Reshaping a helical minibinder against a phage associated protein

The surface this binder covers is made mostly of helices, with a short loop and a little strand. It belongs to a phage associated protein from Pseudomonadota, and the sequence used may be just one domain of it.

The target: MTVRIKGVTVELNGADYVIPPIALGALEQLQERIGSFDGNAADAGQISTVIDCAHAALKRNYPDLTREEAADLIDIGNMNEVFAAVMDVSGLKRKEQEAAQAGEARAAD

The starting design, a 63-residue minibinder: SPSREELLAFLFRVLREAYRRIKDEERRMEIWYEAMEAWSAYMQGEISGDELERRFEELLRRI

Structure prediction before any mutation:
Amino acid sequence: MTVRIKGVTVELNGADYVIPPIALGALEQLQERIGSFDGNAADAGQISTVIDCAHAALKRNYPDLTREEAADLIDIGNMNEVFAAVMDVSGLKRKEQEAAQAGEARAAD
Amino acid sequence: SPSREELLAFLFRVLREAYRRIKDEERRMEIWYEAMEAWSAYMQGEISGDELERRFEELLRRI
């Protein structure tokens, strides 16, 4: 399967999805909610945060995916693992960028 | 040795503490990205769970 943006693969409702890095604009909008996240699945606000973050990332590879459809894919059983995948792919992107810049800095010395 | 679930909870604790205690967005995002990079290294098998825990403890002290 070819996706527009490489990322971390997760299985949701029996199907594989490739979660790309969340866009910086969406991350900026979600900072407060991410900073308030503690993984309590009994809290509707916590679940909503995971859905919004996952949807913001997934729509880059699945542009027809609605928030309602993303909400149907995420439940109490998988929400922390989905959020962990979003954090994983975002850390991979930052690490690749830092390695490239560090290599340029060393070459310039 | 901490479990993957415990380390994930620790990641969120680092992100949460940074948001609460660091008001300068540039400094806060540096902590967040360092935490996410360490998490990615662990998920890729590049570091052990014990090393990830040590890095999260260090990040928490820098907040």

All structures and outcomes here come from prediction rather than measurement, so real binding may differ. At the outset, the binder has no reliable placement on the target. Each step makes one or two substitutions in the running best and is compared with it.

Q: Is the binder predicted to bind the target better with Q44R?

A: No, about the same. This puts a long, positive side chain in place of a neutral amide on the binder's second helix. Neither version settles on the target, so there are no contacts to compare, and the starting design stays.

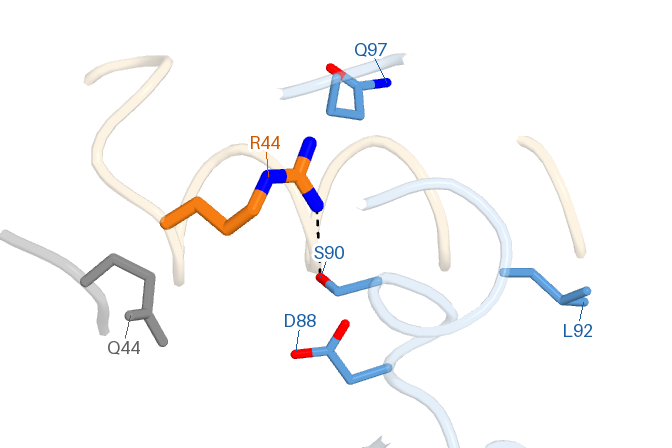
Q44R near target D88, S90 and L92, with the old side chain in gray, the new one in orange and target residues in blue. Only one of the repeated predictions is pictured each time, with dashes for its possible hydrogen bonds; some don't hold up in repeat predictions, and the text doesn't count them.

Q: Is Q44N likely to be harmful to binding?

A: No, likely neutral. Asparagine keeps the amide and shortens it by a carbon. The binder's position remains uncertain, and the substitution is set aside.

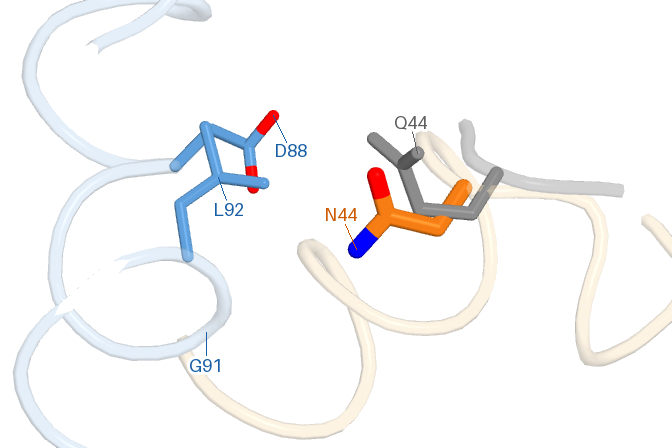
Q44N with target D88, G91 and L92.

Q: How does the variant with M36L and S40R fare against the running best?

A: It is predicted to fare worse. On the second helix, a flexible methionine becomes branched and a small serine becomes large and charged. With no dependable pose before or after, contacts cannot explain the drop, and neither substitution can be singled out.

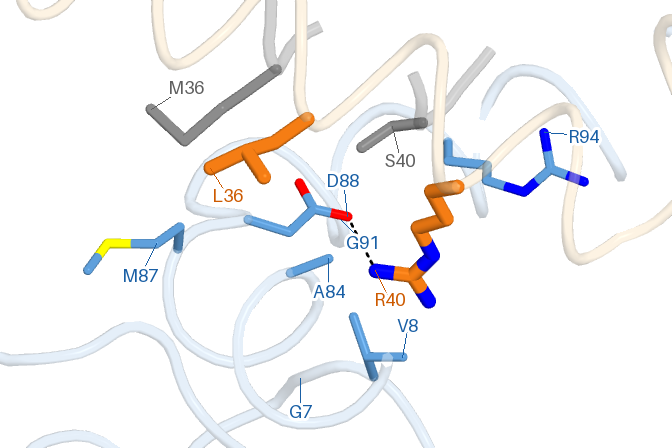
M36L and S40R near target V8, M87, D88 and G91.

Q: In predicted binding, is Y19F an improvement or a regression?

A: Neither; it performs on par. The ring on the binder's first helix loses its hydroxyl. Since neither version docks convincingly, the tie says little about what that group might do at an interface. The starting design remains the running best.

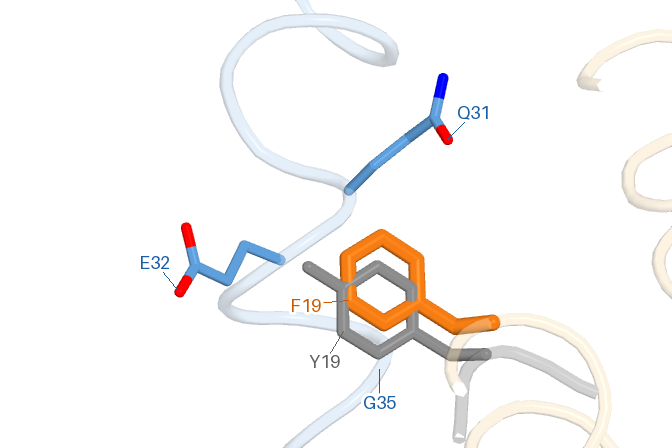
Y19F beside target Q31, E32 and G35.

Q: Is the binder expected to bind better with L7A and W39F?

A: Yes, far better, and it now takes up a defined position. On the second helix, F39 rests against target A84 and M87, nonpolar partners that suit a phenyl ring. A7, on the first helix, makes no lasting contact with the target.

The smaller ring may fit where tryptophan does not, or trimming L7 may help the binder's helices settle together. The credit belongs to the pair, and both substitutions enter the running best.

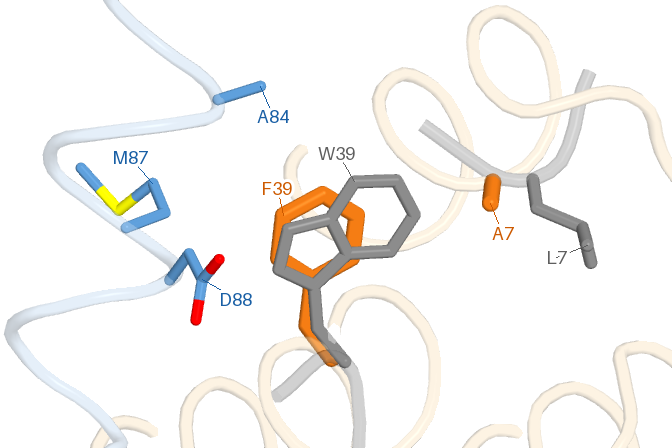
L7A and W39F, with target A84, M87 and D88.

Q: Is F12M likely to harm binding?

A: Yes, likely very harmful. F12, on the first helix, nestles against target F37, F83 and M87, and with methionine the binder loses its defined position. Methionine is hydrophobic too, so this patch probably favors the breadth and rigidity of a ring. F12 stays.

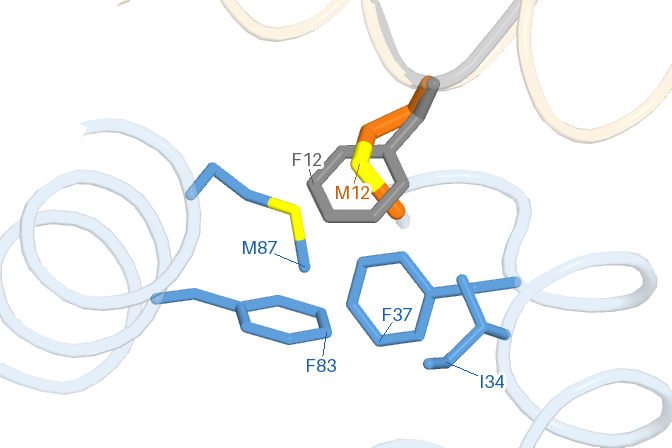
F12M laid onto the earlier design's pose, with target I34, F37, F83 and M87.

Q: How do Y19F and S40R together fare against the running best?

A: They are predicted to fare far worse. In the running best, Y19 lies along target Q31, E32 and G35, while S40 sits against target D88 and G91 and hydrogen bonds to D88, including its backbone. The variant has no reliable pose.

Arginine might seem a natural partner for an aspartate, but it could be too bulky for so close an approach. This step cannot separate that from the loss of the tyrosine hydroxyl, and both substitutions are dropped.

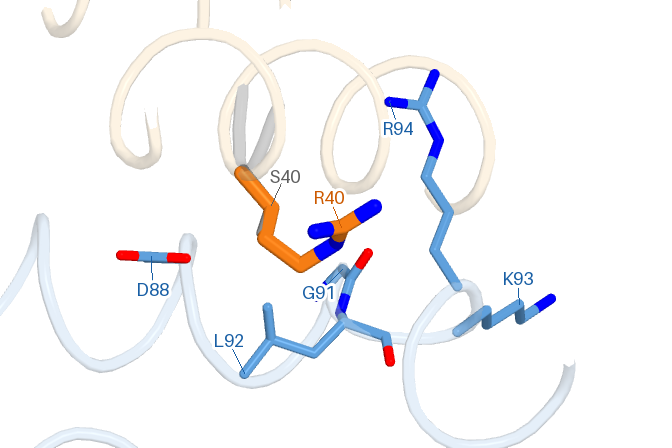
S40R laid onto the earlier design's pose, near target D88, G91 and L92.

Q: Is L8F a predicted improvement or a regression?

A: An improvement. L8, on the first helix, touches target N80 and A84. Phenylalanine keeps those contacts and also reaches target F37 and F83, the aromatic residues that the binder's F12 meets one turn along. The larger ring plausibly covers more of this hydrophobic patch. F8 joins A7 and F39 in the running best.

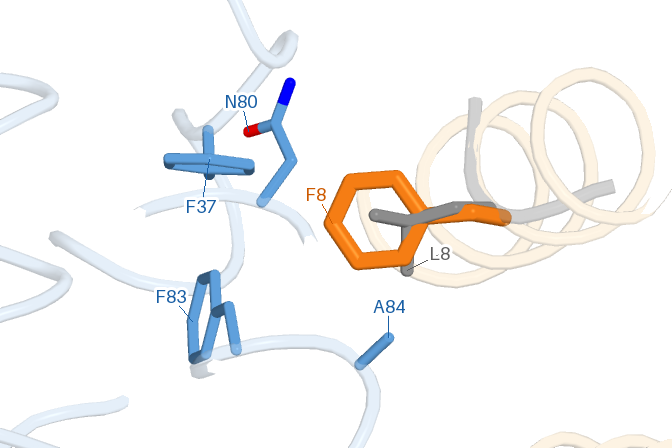
L8F among target F37, N80, F83 and A84.

Q: Does the prediction have the binder binding better with F39R?

A: No, far worse. F39 lies against target A84, M87 and D88, and arginine trades that packing for a salt bridge with D88. The binder's E37 comes to rest on target G91, but its S40 and Q44 lose their hydrogen bonds to D88, and its M43 loses contact with that residue.

The salt bridge apparently cannot repay the lost packing and the disruption around it. A new interaction has to be weighed against what it displaces, and F39 stays.

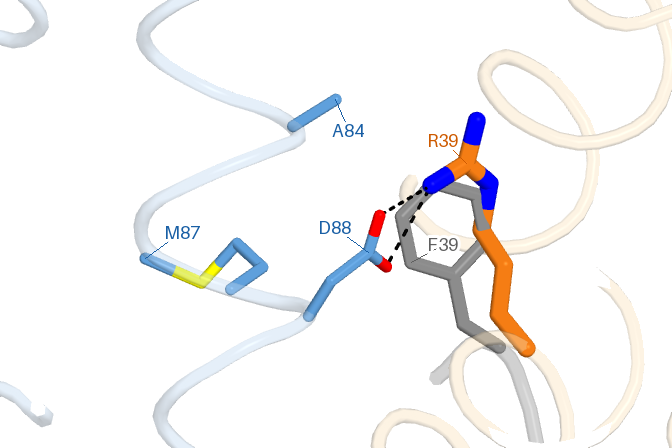
F39R with target A84, M87 and D88.

Q: Are F8K and L11Y likely to be harmful to binding?

A: Yes, likely very harmful. On the first helix, F8 covers target F37, N80, F83 and A84, and L11 touches target M87. After the substitutions, the binder cannot be placed with confidence. A charge on a largely nonpolar patch could be costly, and tyrosine could crowd the space leucine fills, but either or both may be responsible. Neither is kept.

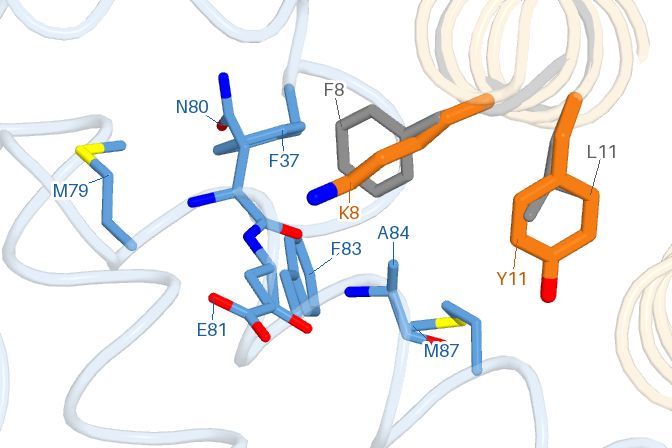
F8K and L11Y laid onto the earlier design's pose, near target F37, N80, F83, A84 and M87.

Q: How does F12V fare compared with the running best?

A: It is predicted to fare far worse. The ring's contacts with target F37, F83 and M87 give way to an uncertain pose. Valine is probably too short to span that patch, and it is also a poorer helix former. As with methionine, being hydrophobic does not seem to be enough.

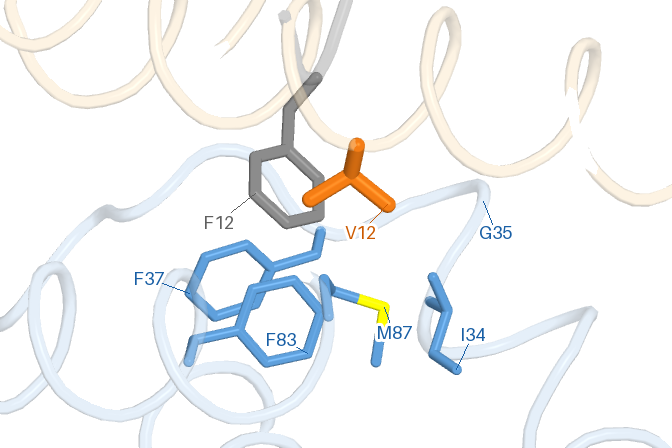
F12V facing target I34, F37, F83 and M87.

Q: On the current running best, is Y19F alone an improvement or a regression in predicted binding?

A: A large regression. F19 lies against the same target residues as Y19, namely Q31, E32 and G35, so the contacts do not explain the loss. The hydroxyl may suit these polar surroundings, though no specific hydrogen bond is evident.

The same substitution is neutral in step 4, where there is no settled interface to disturb. Its cost here also means that step 7 cannot be blamed on S40R alone. Y19 stays.

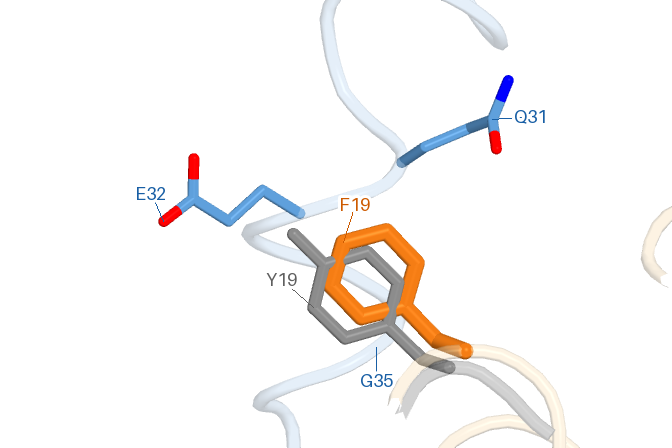
Y19F against target Q31, E32 and G35.

Q: Is binding predicted to be better with R28N?

A: No, far worse. R28, early in the second helix, hydrogen bonds to target Q31, and the asparagine variant has no clear placement. Asparagine can form hydrogen bonds too, but it probably lacks the reach to make this one. R28 is retained.

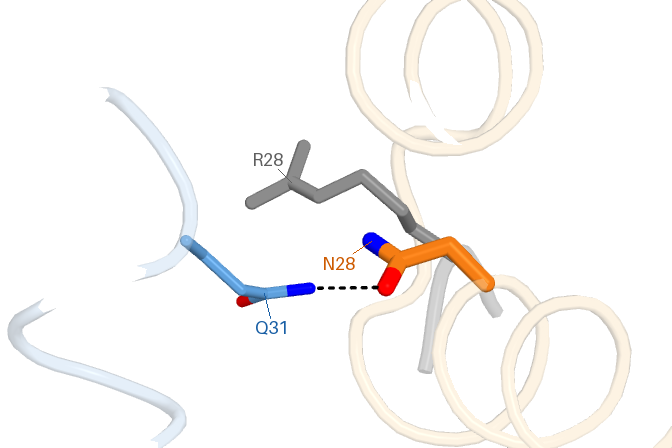
R28N and target Q31.

Q: Is F39L likely to hurt binding?

A: Yes, likely by a wide margin. Replacing the ring that meets target A84, M87 and D88 leaves the binder without a dependable pose. Leucine adds no charge, so together with F39R this suggests that the size and flat shape of phenylalanine matter here. The running best is unchanged.

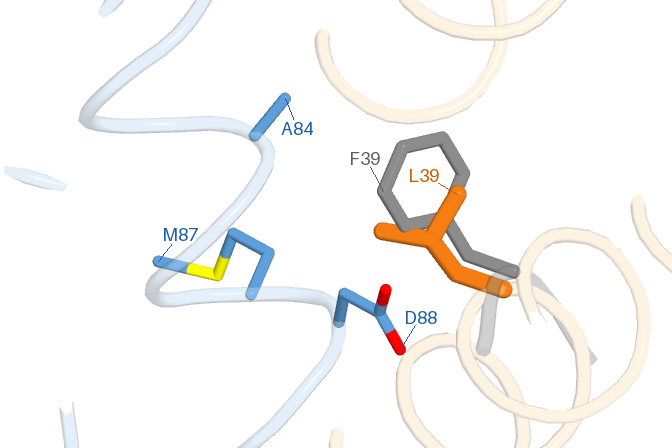
F39L laid onto the earlier design's pose, with target A84, M87 and D88.

Q: How does the variant with F12L and E37Q compare with the running best?

A: It is expected to fare far worse. The binder gives up the F12 ring against target F37, F83 and M87, along with the charge of its own E37, a second-helix residue that only grazes target G91. No settled pose remains. The result fits the other losses at position 12, but E37Q could contribute, and both are discarded.

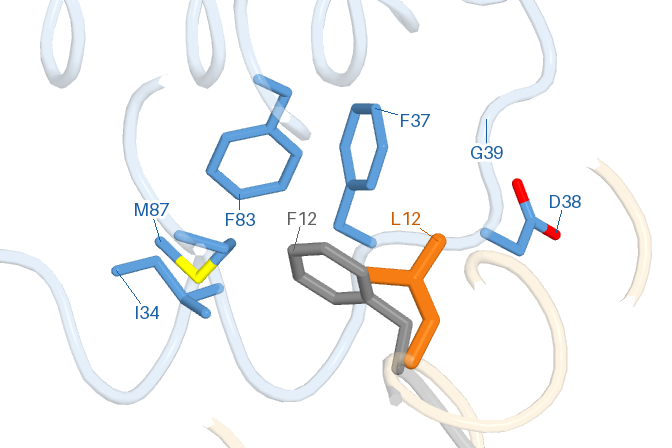
F12L near target I34, F37, F83 and M87.

Q: For predicted binding, is E37M an improvement or a regression?

A: A large regression. The binder's E37 makes only glancing contact with target G91, yet with methionine its placement becomes uncertain. So small a contact does not account for the result. The charge may matter at longer range or within the binder, which is further reason for caution about step 15. E37 stays.

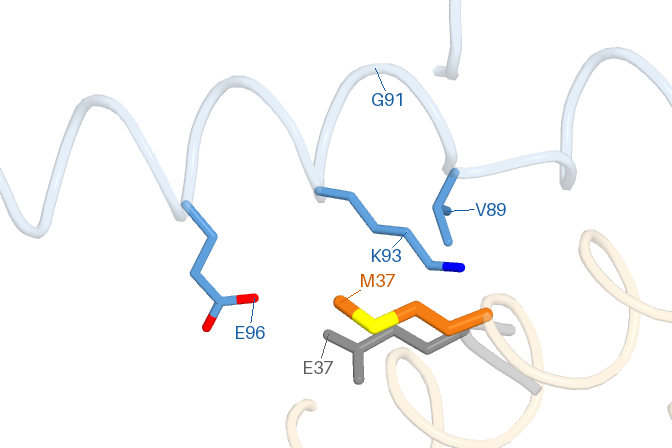
E37M near target V89, G91, K93 and E96.

Q: Is the binder expected to bind better with F8H?

A: No, far worse. F8 spans target F37, N80, F83 and A84, whereas the histidine variant finds no reliable position. Histidine is a ring, but a smaller and more polar one. Since even leucine supports a pose here, nonpolar character seems to be the basic need, with phenylalanine adding reach. F8 is kept.

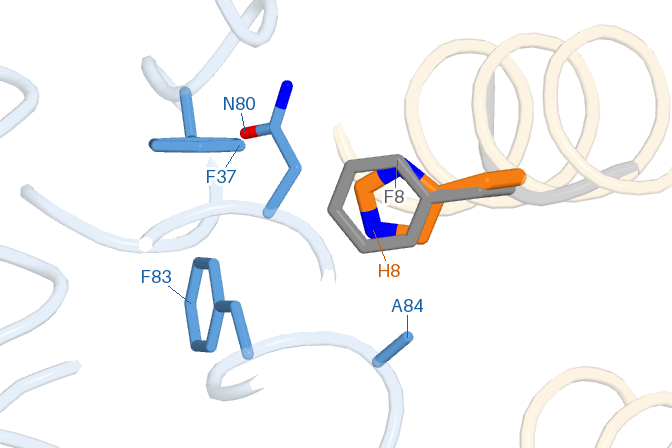
F8H laid onto the earlier design's pose, with target F37, N80, F83 and A84.

Q: Is Y42F likely to be harmful to binding?

A: No, likely beneficial. Neither ring at this second-helix position keeps steady contact with the target, so the interface offers no direct explanation. Removing the hydroxyl might improve the binder's internal packing. F42 is carried into the running best.

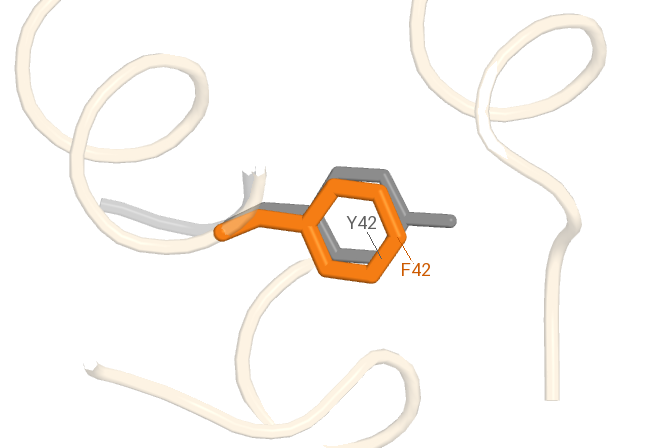
Y42F, with no target residue close enough to be drawn.

Q: How does M43L fare against the running best?

A: It is predicted to fare far worse. M43, on the second helix, leans against target D88, and with leucine the binder no longer holds a clear position. A slender, flexible methionine may fit beside D88 where a branched side chain cannot. M43 stays.

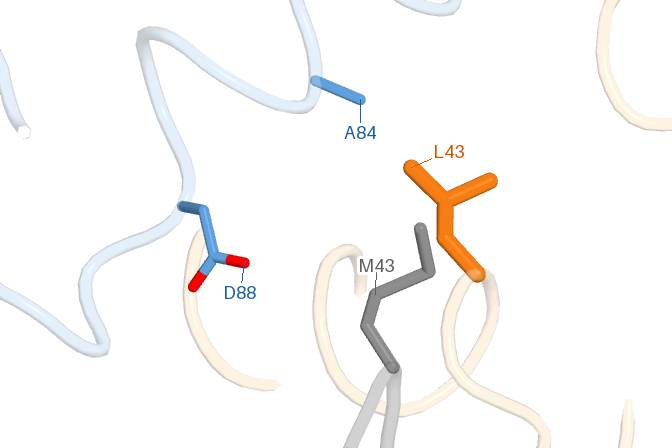
M43L beside target A84 and D88.

The best design overall carries L7A, L8F, W39F and Y42F. It is predicted to bind far better than the start, with a confidently modelled interface.

Its sequence: SPSREEAFAFLFRVLREAYRRIKDEERRMEIWYEAMEAFSAFMQGEISGDELERRFEELLRRI

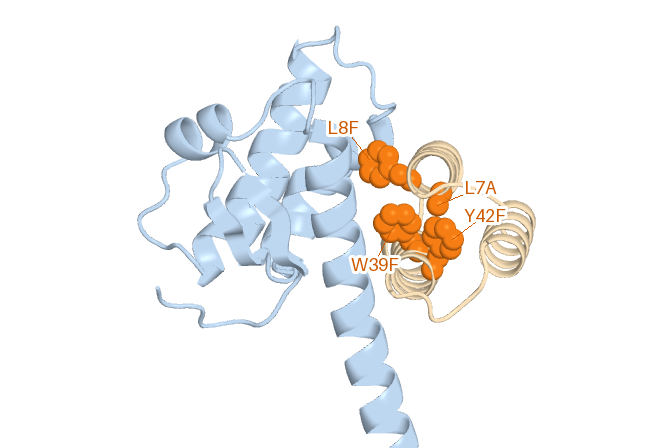
The final complex, with the target in pale blue, the binder in pale orange and the side chains that differ from the start as orange spheres.

What does this target want from a binder? The predictions favor phenylalanine at binder positions 8, 12 and 39, covering the hydrophobic surface formed by target F37, F83, A84 and M87. The binder's L11 and M36 add nonpolar contact with M87, though neither is changed alone.

Around target D88, the favored arrangement is a small S40 and a neutral Q44 making hydrogen bonds, with a flexible M43 alongside. Around target Q31, it is a tyrosine at binder position 19 and a long hydrogen bond donor, arginine, at 28.

Other binder residues complete the modelled interface without being tested. M29, W32 and Y33 together cover target L24, L27, Q31, I34 and G35. R16 hydrogen bonds to the backbone of target F37, and E25 to target Q31, despite lying near the like charge of target E28.

The predictions disfavor smaller, polar or charged replacements for the interface phenylalanines, leucine in place of M43, and a salt bridge to target D88 that costs the contacts around it. They also favor keeping the binder's Y19 hydroxyl and E37, and using phenylalanine at 42, for reasons the contacts with the target do not reveal.